Picking side chains for a nanobody against a SnoaL-like domain protein

The starting design is a nanobody, a single antibody domain of 117 residues that would normally meet its target through three loops, CDR1, CDR2 and CDR3. How it sits is unclear: the model gives no placement on the target that can be trusted, so no starting contact can be described. The target is a SnoaL-like domain-containing protein from Sphingobacterium. Every structure and every outcome here is computed, with binding effects predicted by scoring modelled interfaces, and none of it is measured. Whether any of these designs really binds is unknown.

Target sequence: MKPTVPTYCGNSPKMQLIADFNLAFAAGDIQKVLSYVHDDIQWEMLGDQIITGHEAIAAFIKEHANLQVVSWEVEDILSHGRLGSARGTVQLDKQTIYFADFYTFTSTAANAKIKKIKTLAISKTLQKGILPGF
Starting nanobody: QVQLQESGGGLVQAGGSLRLSCKASGITDSINRRTWYRQAPGKERELVALIYRSGDTETVDSVKGRFTISRDNVQNTVYLEMNNLKPEDTAVYYCNAKDWMVPAQYWGQGTQVTVSS

Folding the sequences together gives this model.
Amino acid sequence: MKPTVPTYCGNSPKMQLIADFNLAFAAGDIQKVLSYVHDDIQWEMLGDQIITGHEAIAAFIKEHANLQVVSWEVEDILSHGRLGSARGTVQLDKQTIYFADFYTFTSTAANAKIKKIKTLAISKTLQKGILPGF
Amino acid sequence: QVQLQESGGGLVQAGGSLRLSCKASGITDSINRRTWYRQAPGKERELVALIYRSGDTETVDSVKGRFTISRDNVQNTVYLEMNNLKPEDTAVYYCNAKDWMVPAQYWGQGTQVTVSS
């Protein structure tokens, strides 16, 4: 599996950092992932849990290393000041996960590290079509 | 749809053993954690042991060395082996399955464990 990111991310240091972070995460490259995040990183899975610190991030990546990922596409990477966002799609064998991540950096500096991530995600599995709102 | 069913509970003398089972159907690729919780009367539900997709396990200190969580991937069943049971272990035991990226988790209906002195 080869993860993908938008080609325009080189227009901004923070957009490129978000792209590189997502590529490293999708590759299971723990050391590289940790190089982009602050020691006090907080990753909130909204509606679920908060993962805090480098040890917890590393454990999270290891836990998911055995999943059979068909594709990992990261899209709509944007940044503004200390803030950034990305969304994307992880395709598994019979399940699709759609995610949106919101980043807060330690500062506006080009080399600032990720201090917080907030993630929204939904899952779609094989089932009969369901009309929205009903 | 993910469905969980516990079994194996019952009445046992202190010092005895039980093995709880949690059979699952509809487990999806993104389920990353299976967990046993327990709830004694008048108390809050507490975590007992968990097993990750990787096979790594964690057990709370109060049952460490006495309880072991394990999994059979062929039968989609998670077990809790409980040894040297104490009256304090009396509770309804619930199994839980948790998704790795979405706010989704699933509960069984529970199985009663009663440890008499």

Residue numbers simply count along each chain as shown, so they will not match the usual antibody schemes. Each design below is compared with the best design so far.

The first replacement is Asp29Asn, in CDR1 of the binder. It is a poorer predicted binder, so Asp29 stays. The swap removes a negative charge while keeping the side chain about the same size. Neither version is placed confidently, so the contacts cannot say why the prediction falls.

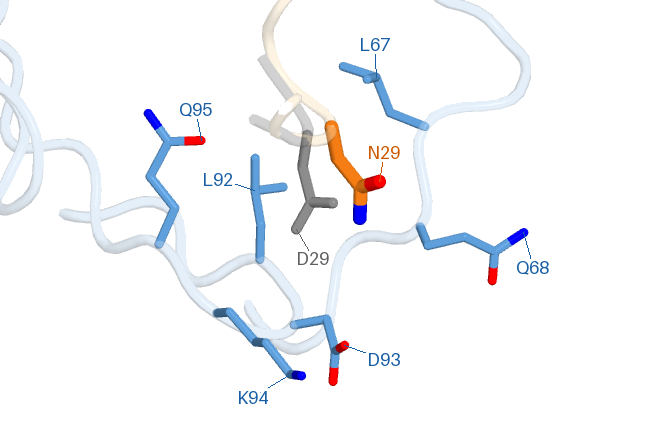
Close-up of Asp29Asn, with the old side chain in gray, the new one in orange and target residues including Leu92, Asp93, Lys94 and Gln95 in blue. These views use one predicted model apiece and draw its polar contacts as dashes; the description keeps to bonds found in a majority of the models.

Next comes Lys98Tyr, near the start of CDR3. This too is a poorer predicted binder, and the lysine is kept. A positively charged, flexible side chain gives way to a bulky aromatic one. With no dependable pose before or after, the reason stays open.

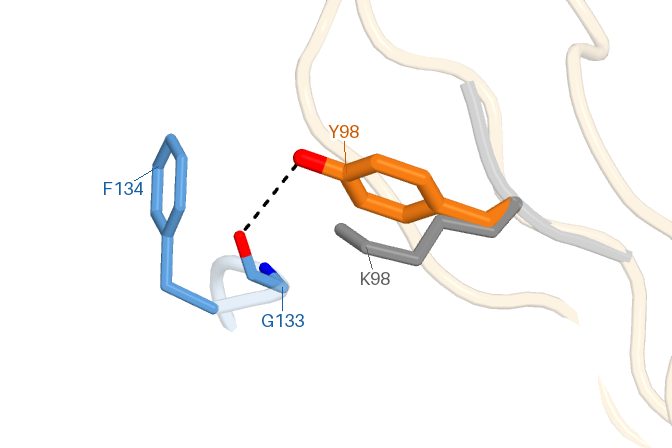
Close-up of Lys98Tyr, with the old binder laid onto the new pose and the target's Gly133 and Phe134 drawn.

In CDR2, Ser54His puts a larger, ring-bearing side chain where a small serine was. The design is level with the best so far, and the replacement is not carried forward. Position 54 has no reliable contacts in either model, so the result says little about what this spot faces.

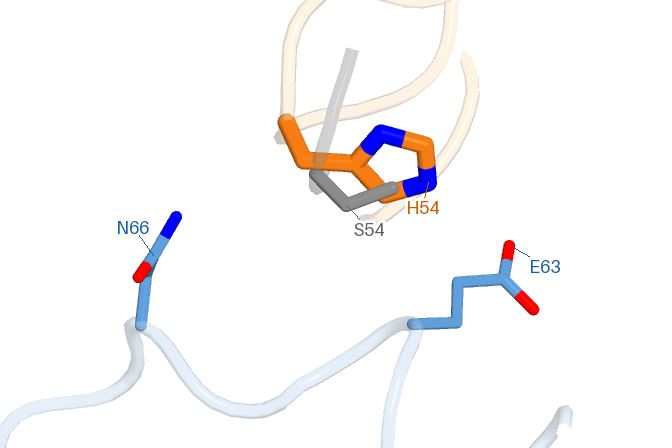
Close-up of Ser54His, with the target's Glu63 and Asn66 drawn.

The same serine is then changed to a longer, uncharged polar residue, Ser54Gln. Again the prediction hardly moves, and Ser54 remains. Two quite different side chains have now made no real difference here, at least in a binder whose placement is itself uncertain.

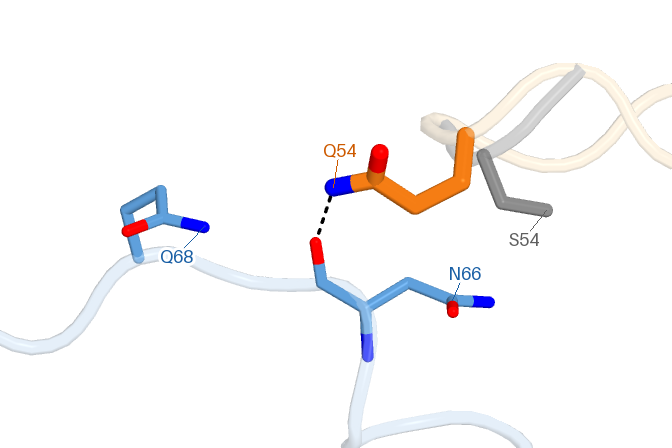
Close-up of Ser54Gln, with the old binder laid onto the new pose and the target's Asn66 and Gln68 drawn.

Asn32Val, in CDR1, trades a polar side chain for a compact greasy one. It is a better predicted binder and becomes the best design so far, so Val32 is carried forward. The asparagine had no trustworthy contacts to compare, but the valine now rests against the target's Glu63 and Leu67. A likely reason is that a nonpolar side chain suits the neighbourhood of Leu67 better than a polar one does.

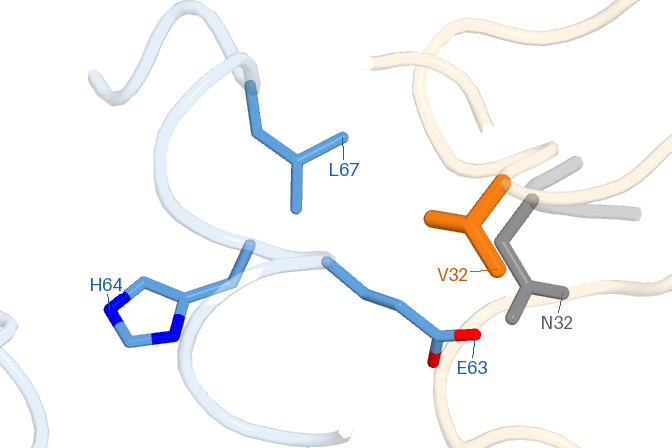
Close-up of Asn32Val, with the target's Glu63, His64 and Leu67 drawn.

From here the model offers contacts to read. The next design pairs Asp29Met in CDR1 with Tyr52Asn in CDR2, and it is a poorer predicted binder; neither replacement is kept. In the best design so far, the Asp29 side chain hydrogen-bonds to the backbone of the target's Asp93 and Lys94 and lies against Leu92 and Gln95, while its own backbone bonds to Gln95. Methionine keeps the touch on Leu92 and the backbone bond, but the side-chain hydrogen bonds go, as expected for a side chain that is not polar. Meanwhile Tyr52 loses its contact with the target's Glu63, and the asparagine finds nothing steady in its place. Since both changes came together, the drop cannot be pinned on either one.

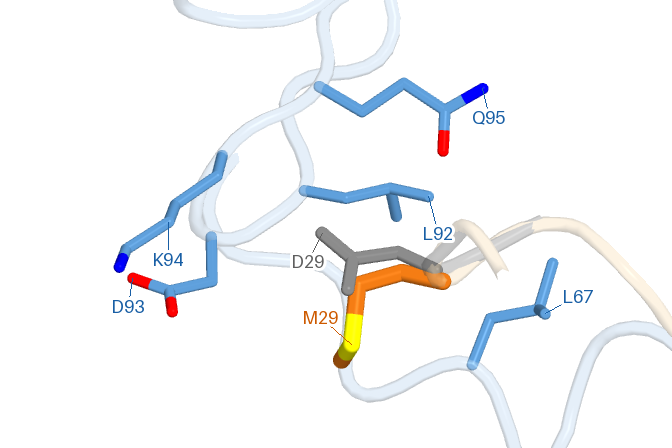
Close-up of Asp29Met, with the target's Leu67, Leu92, Asp93, Lys94 and Gln95 drawn.

Another pair follows: Ser30Asn in CDR1 and Pro103Asn in CDR3. This design is a poorer predicted binder, and both original residues stay. Ser30 had been hydrogen-bonding to the target's Gln95 through both its backbone and its side chain; Asn30 keeps only a faint touch there. At 103, the proline sat against Gly47 and Asp48, and the asparagine instead hydrogen-bonds to Asp48. The whole binder also shifts. Tyr52 picks up Ala59 and Lys62 and Arg53 picks up Glu63, but Asp29 loses Leu92 and its bond to the backbone of Lys94, and Arg53 loses its bond to the backbone of Asn66. The new contacts apparently do not make up for the old ones, though the pair leaves the blame unassigned.

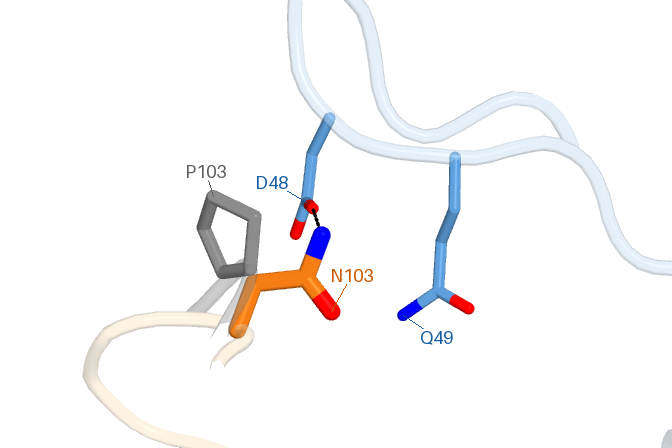
Close-up of Pro103Asn, with the old binder laid onto the new pose and the target's Asp48 and Gln49 drawn.

Ser30Thr tests position 30 by itself, with a side chain only slightly larger than serine and carrying the same hydroxyl group. It is a far poorer predicted binder, and Ser30 stays. The two kinds of hydrogen bond to the target's Gln95 can no longer be relied on, because the model loses its confident placement altogether. The polar group is still there, so the extra bulk is the likelier problem, perhaps because there is little room beside Gln95.

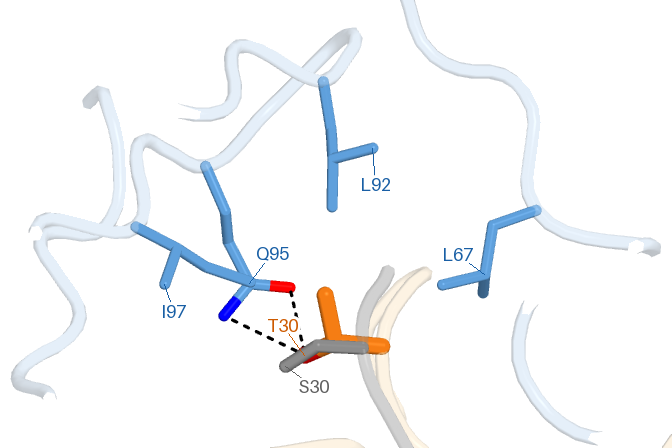
Close-up of Ser30Thr, with the target's Leu67, Leu92, Gln95 and Ile97 drawn.

Trp100Tyr swaps one aromatic side chain for a smaller one in the middle of CDR3. The result is a far poorer predicted binder, and the tryptophan is kept. Trp100 is the most buried-looking residue of the binder, surrounded by the target's Phe25, Phe60, His64, Leu67, Trp72 and Ile97. With tyrosine the confident pose disappears. Being aromatic is evidently not enough here; the inference is that the pocket needs tryptophan's full size.

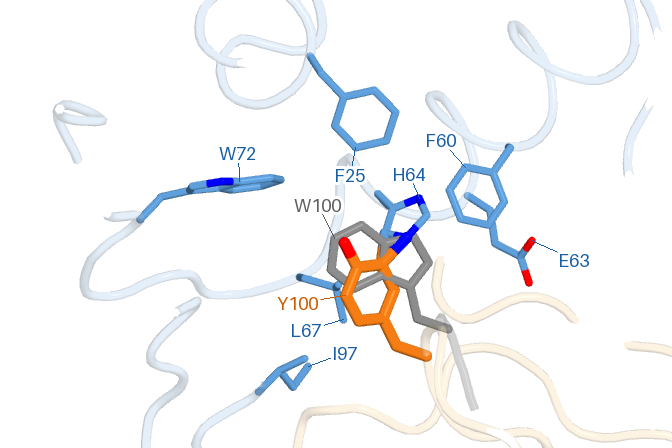
Close-up of Trp100Tyr, with the target's Phe25, Phe60, Glu63, His64, Leu67, Trp72 and Ile97 drawn.

Tyr52Phe, in CDR2, removes a single hydroxyl group and leaves the ring. The design is about as good a predicted binder as before, and Tyr52 stays. The tyrosine lies against the target's Glu63; the phenylalanine only grazes it, and over in CDR3 Val102 loses its contact with Ser123. These small losses barely register in the prediction, so the hydroxyl seems to matter little.

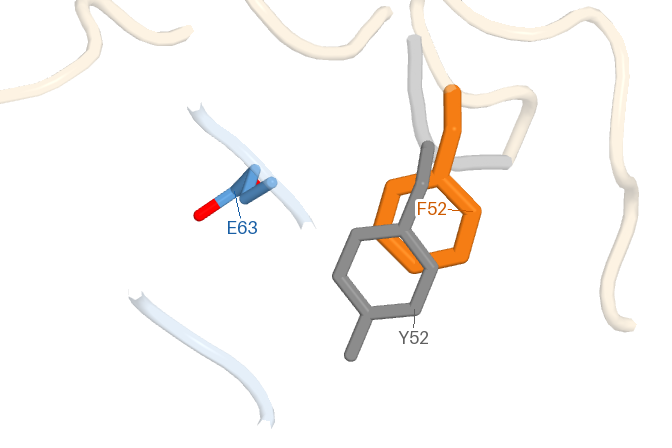
Close-up of Tyr52Phe, with the target's Glu63 drawn.

Asp99Glu, in CDR3, keeps the negative charge and lengthens the side chain by one carbon. It is a better predicted binder, and Glu99 is carried forward alongside Val32. The aspartate merely brushed the target's Gln95, whereas the glutamate hydrogen-bonds to it. Extra reach is the simplest explanation. The gain comes even though the neighbouring Met101 gives up its contact with Ile97.

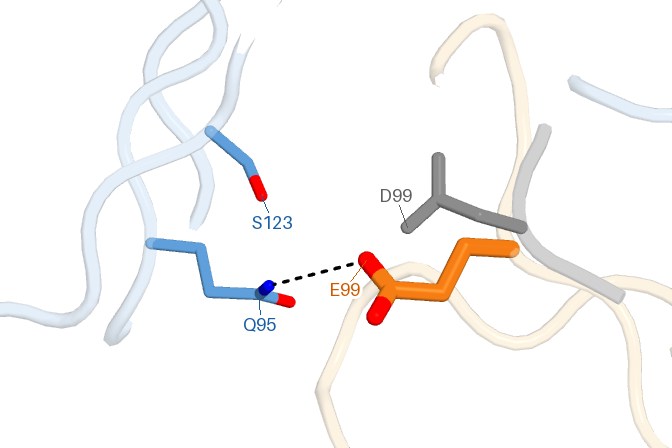
Close-up of Asp99Glu, with the target's Gln95 and Ser123 drawn.

Glu99His then asks whether that position needs its charge. The design ranks about level with the best so far, so Glu99 remains. Histidine also hydrogen-bonds to the target's Gln95 and adds a contact with Ile97. Around it, Ile27 gains Thr125 and the Asp29 side chain gains a bond to Gln95, moving out of its uneasy closeness to the like-charged Asp93. Against that, the backbones of Asp29 and Ser30 lose their bonds to Gln95. Gains and losses seem to cancel, and the shared feature is a polar side chain long enough to reach Gln95.

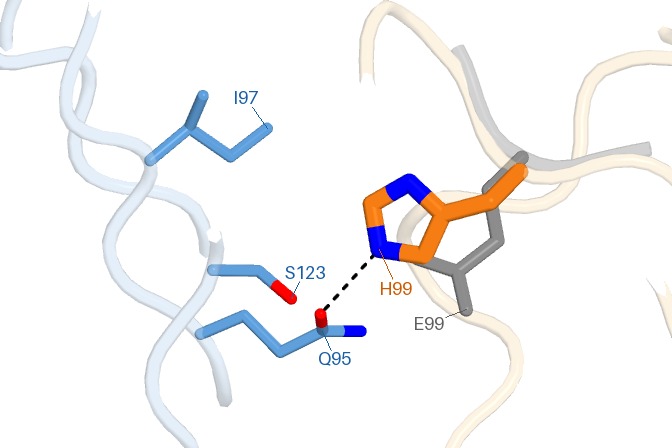
Close-up of Glu99His, with the target's Gln95, Ile97 and Ser123 drawn.

Thr28Asn in CDR1 is combined with Met101Asp in CDR3. Together they give a far poorer predicted binder, and neither is kept. Thr28 had rested on the target's Gln95 and Met101 on Phe99; with both replaced, no confident pose survives. Putting a charged aspartate where a greasy side chain met Phe99 looks unfavourable on general grounds, but the asparagine changed at the same time, so its share is unknown.

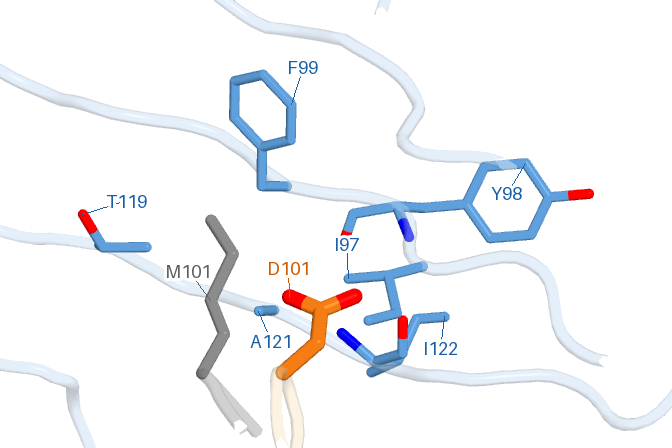
Close-up of Met101Asp, with the variant laid onto the earlier design's pose and target residues including Ile97, Phe99, Ala121 and Ile122 drawn.

Asp29Thr and Trp100Val are made together in CDR1 and CDR3. This is a far poorer predicted binder, and both originals stay. Asp29 gives up its bonds to the backbone of the target's Asp93 and Lys94, and Trp100 its broad greasy surroundings, which now include Val90 as well. Nothing is confidently placed afterwards. Valine is nonpolar but much smaller than tryptophan, which fits the idea that size counts at 100, although this pair cannot separate that from the change at 29.

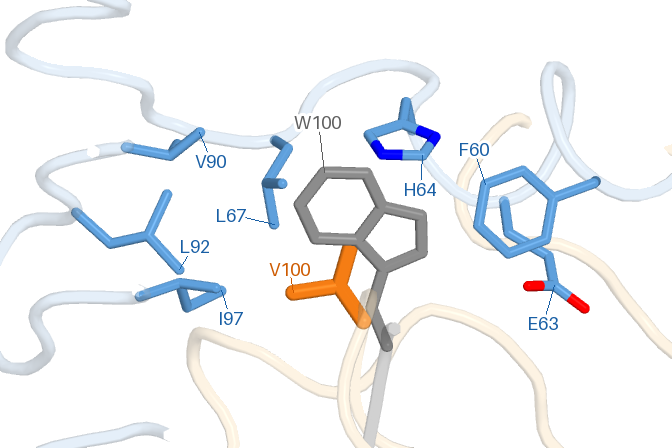
Close-up of Trp100Val, with target residues including Phe60, His64, Leu67, Val90 and Ile97 drawn.

Ser54His returns, this time with Val102Thr in CDR3. The pair is a better predicted binder, and both replacements are carried forward. Ser54 only grazed the target's Asn66, while His54 lies against Lys62. Thr102 keeps the contacts with Ala121 and Ile122 that Val102 had, though not the one with Ser123. Nearby, the binder's Asp56 gains a salt bridge with Lys62, while the backbone of Asp29 loses its bond to Gln95. The histidine's larger size may explain its new contact, but the gain belongs to the pair. Ser54His alone made no difference earlier, in a different background without a confident pose, and Val102Thr was never tried alone.

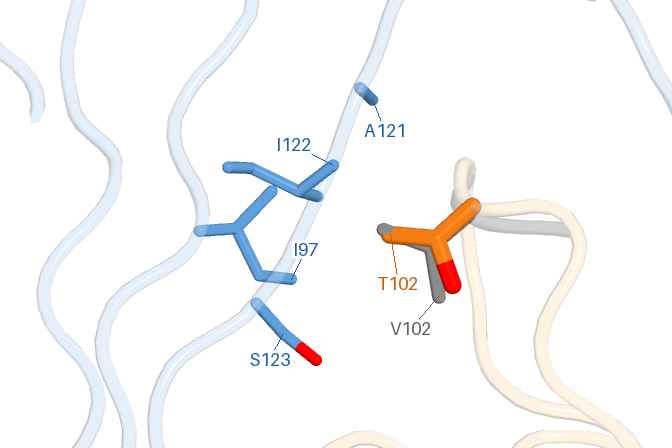
Close-up of Val102Thr, with the target's Ile97, Ala121, Ile122 and Ser123 drawn.

That last design is the overall best. It carries Asn32Val, Ser54His, Asp99Glu and Val102Thr, and is a far better predicted binder than the starting design, with moderate confidence in its modelled interface.

Final nanobody: QVQLQESGGGLVQAGGSLRLSCKASGITDSIVRRTWYRQAPGKERELVALIYRHGDTETVDSVKGRFTISRDNVQNTVYLEMNNLKPEDTAVYYCNAKEWMTPAQYWGQGTQVTVSS

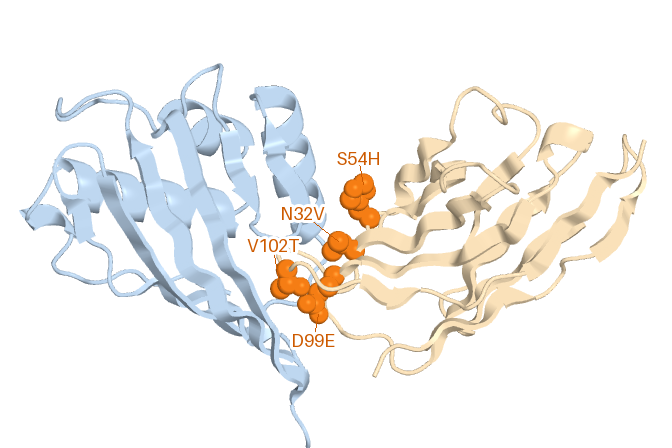
The whole final complex, with the target in pale blue, the binder in pale orange and the side chains that differ from the start as orange spheres.

What does this target want from a binder? The predictions favor a large aromatic anchor in CDR3, set among the target's Phe25, Phe60, His64, Leu67, Trp72, Val90 and Ile97. Tryptophan at 100 fills that role, and tyrosine alone is enough to lose the pose. Beside it, the target's Gln95 favors polar partners of the right size: a small serine at 30, with even threonine disfavored, and a longer side chain at 99, where glutamate and histidine do about equally well and aspartate falls short.

Along the target's helix, a small nonpolar residue at 32 suits the area around Glu63 and Leu67. An aromatic ring at 52 is adequate with or without its hydroxyl. Arg33 pairs with Glu63, Asp56 with Lys62 and Lys98 with Asp48, so opposite charges are worth keeping there, though only Lys98 was tested, before the pose was clear. Asp29 is best left alone: every replacement tried came with a poorer prediction, although only asparagine was tried by itself, and the aspartate does sit near the like-charged Asp93.

Other lessons are softer. Keeping Met101 against Phe99 and avoiding a charge there is sensible, but the evidence comes from a pair. The same holds for proline at 103, and for the benefit of histidine at 54 with threonine at 102.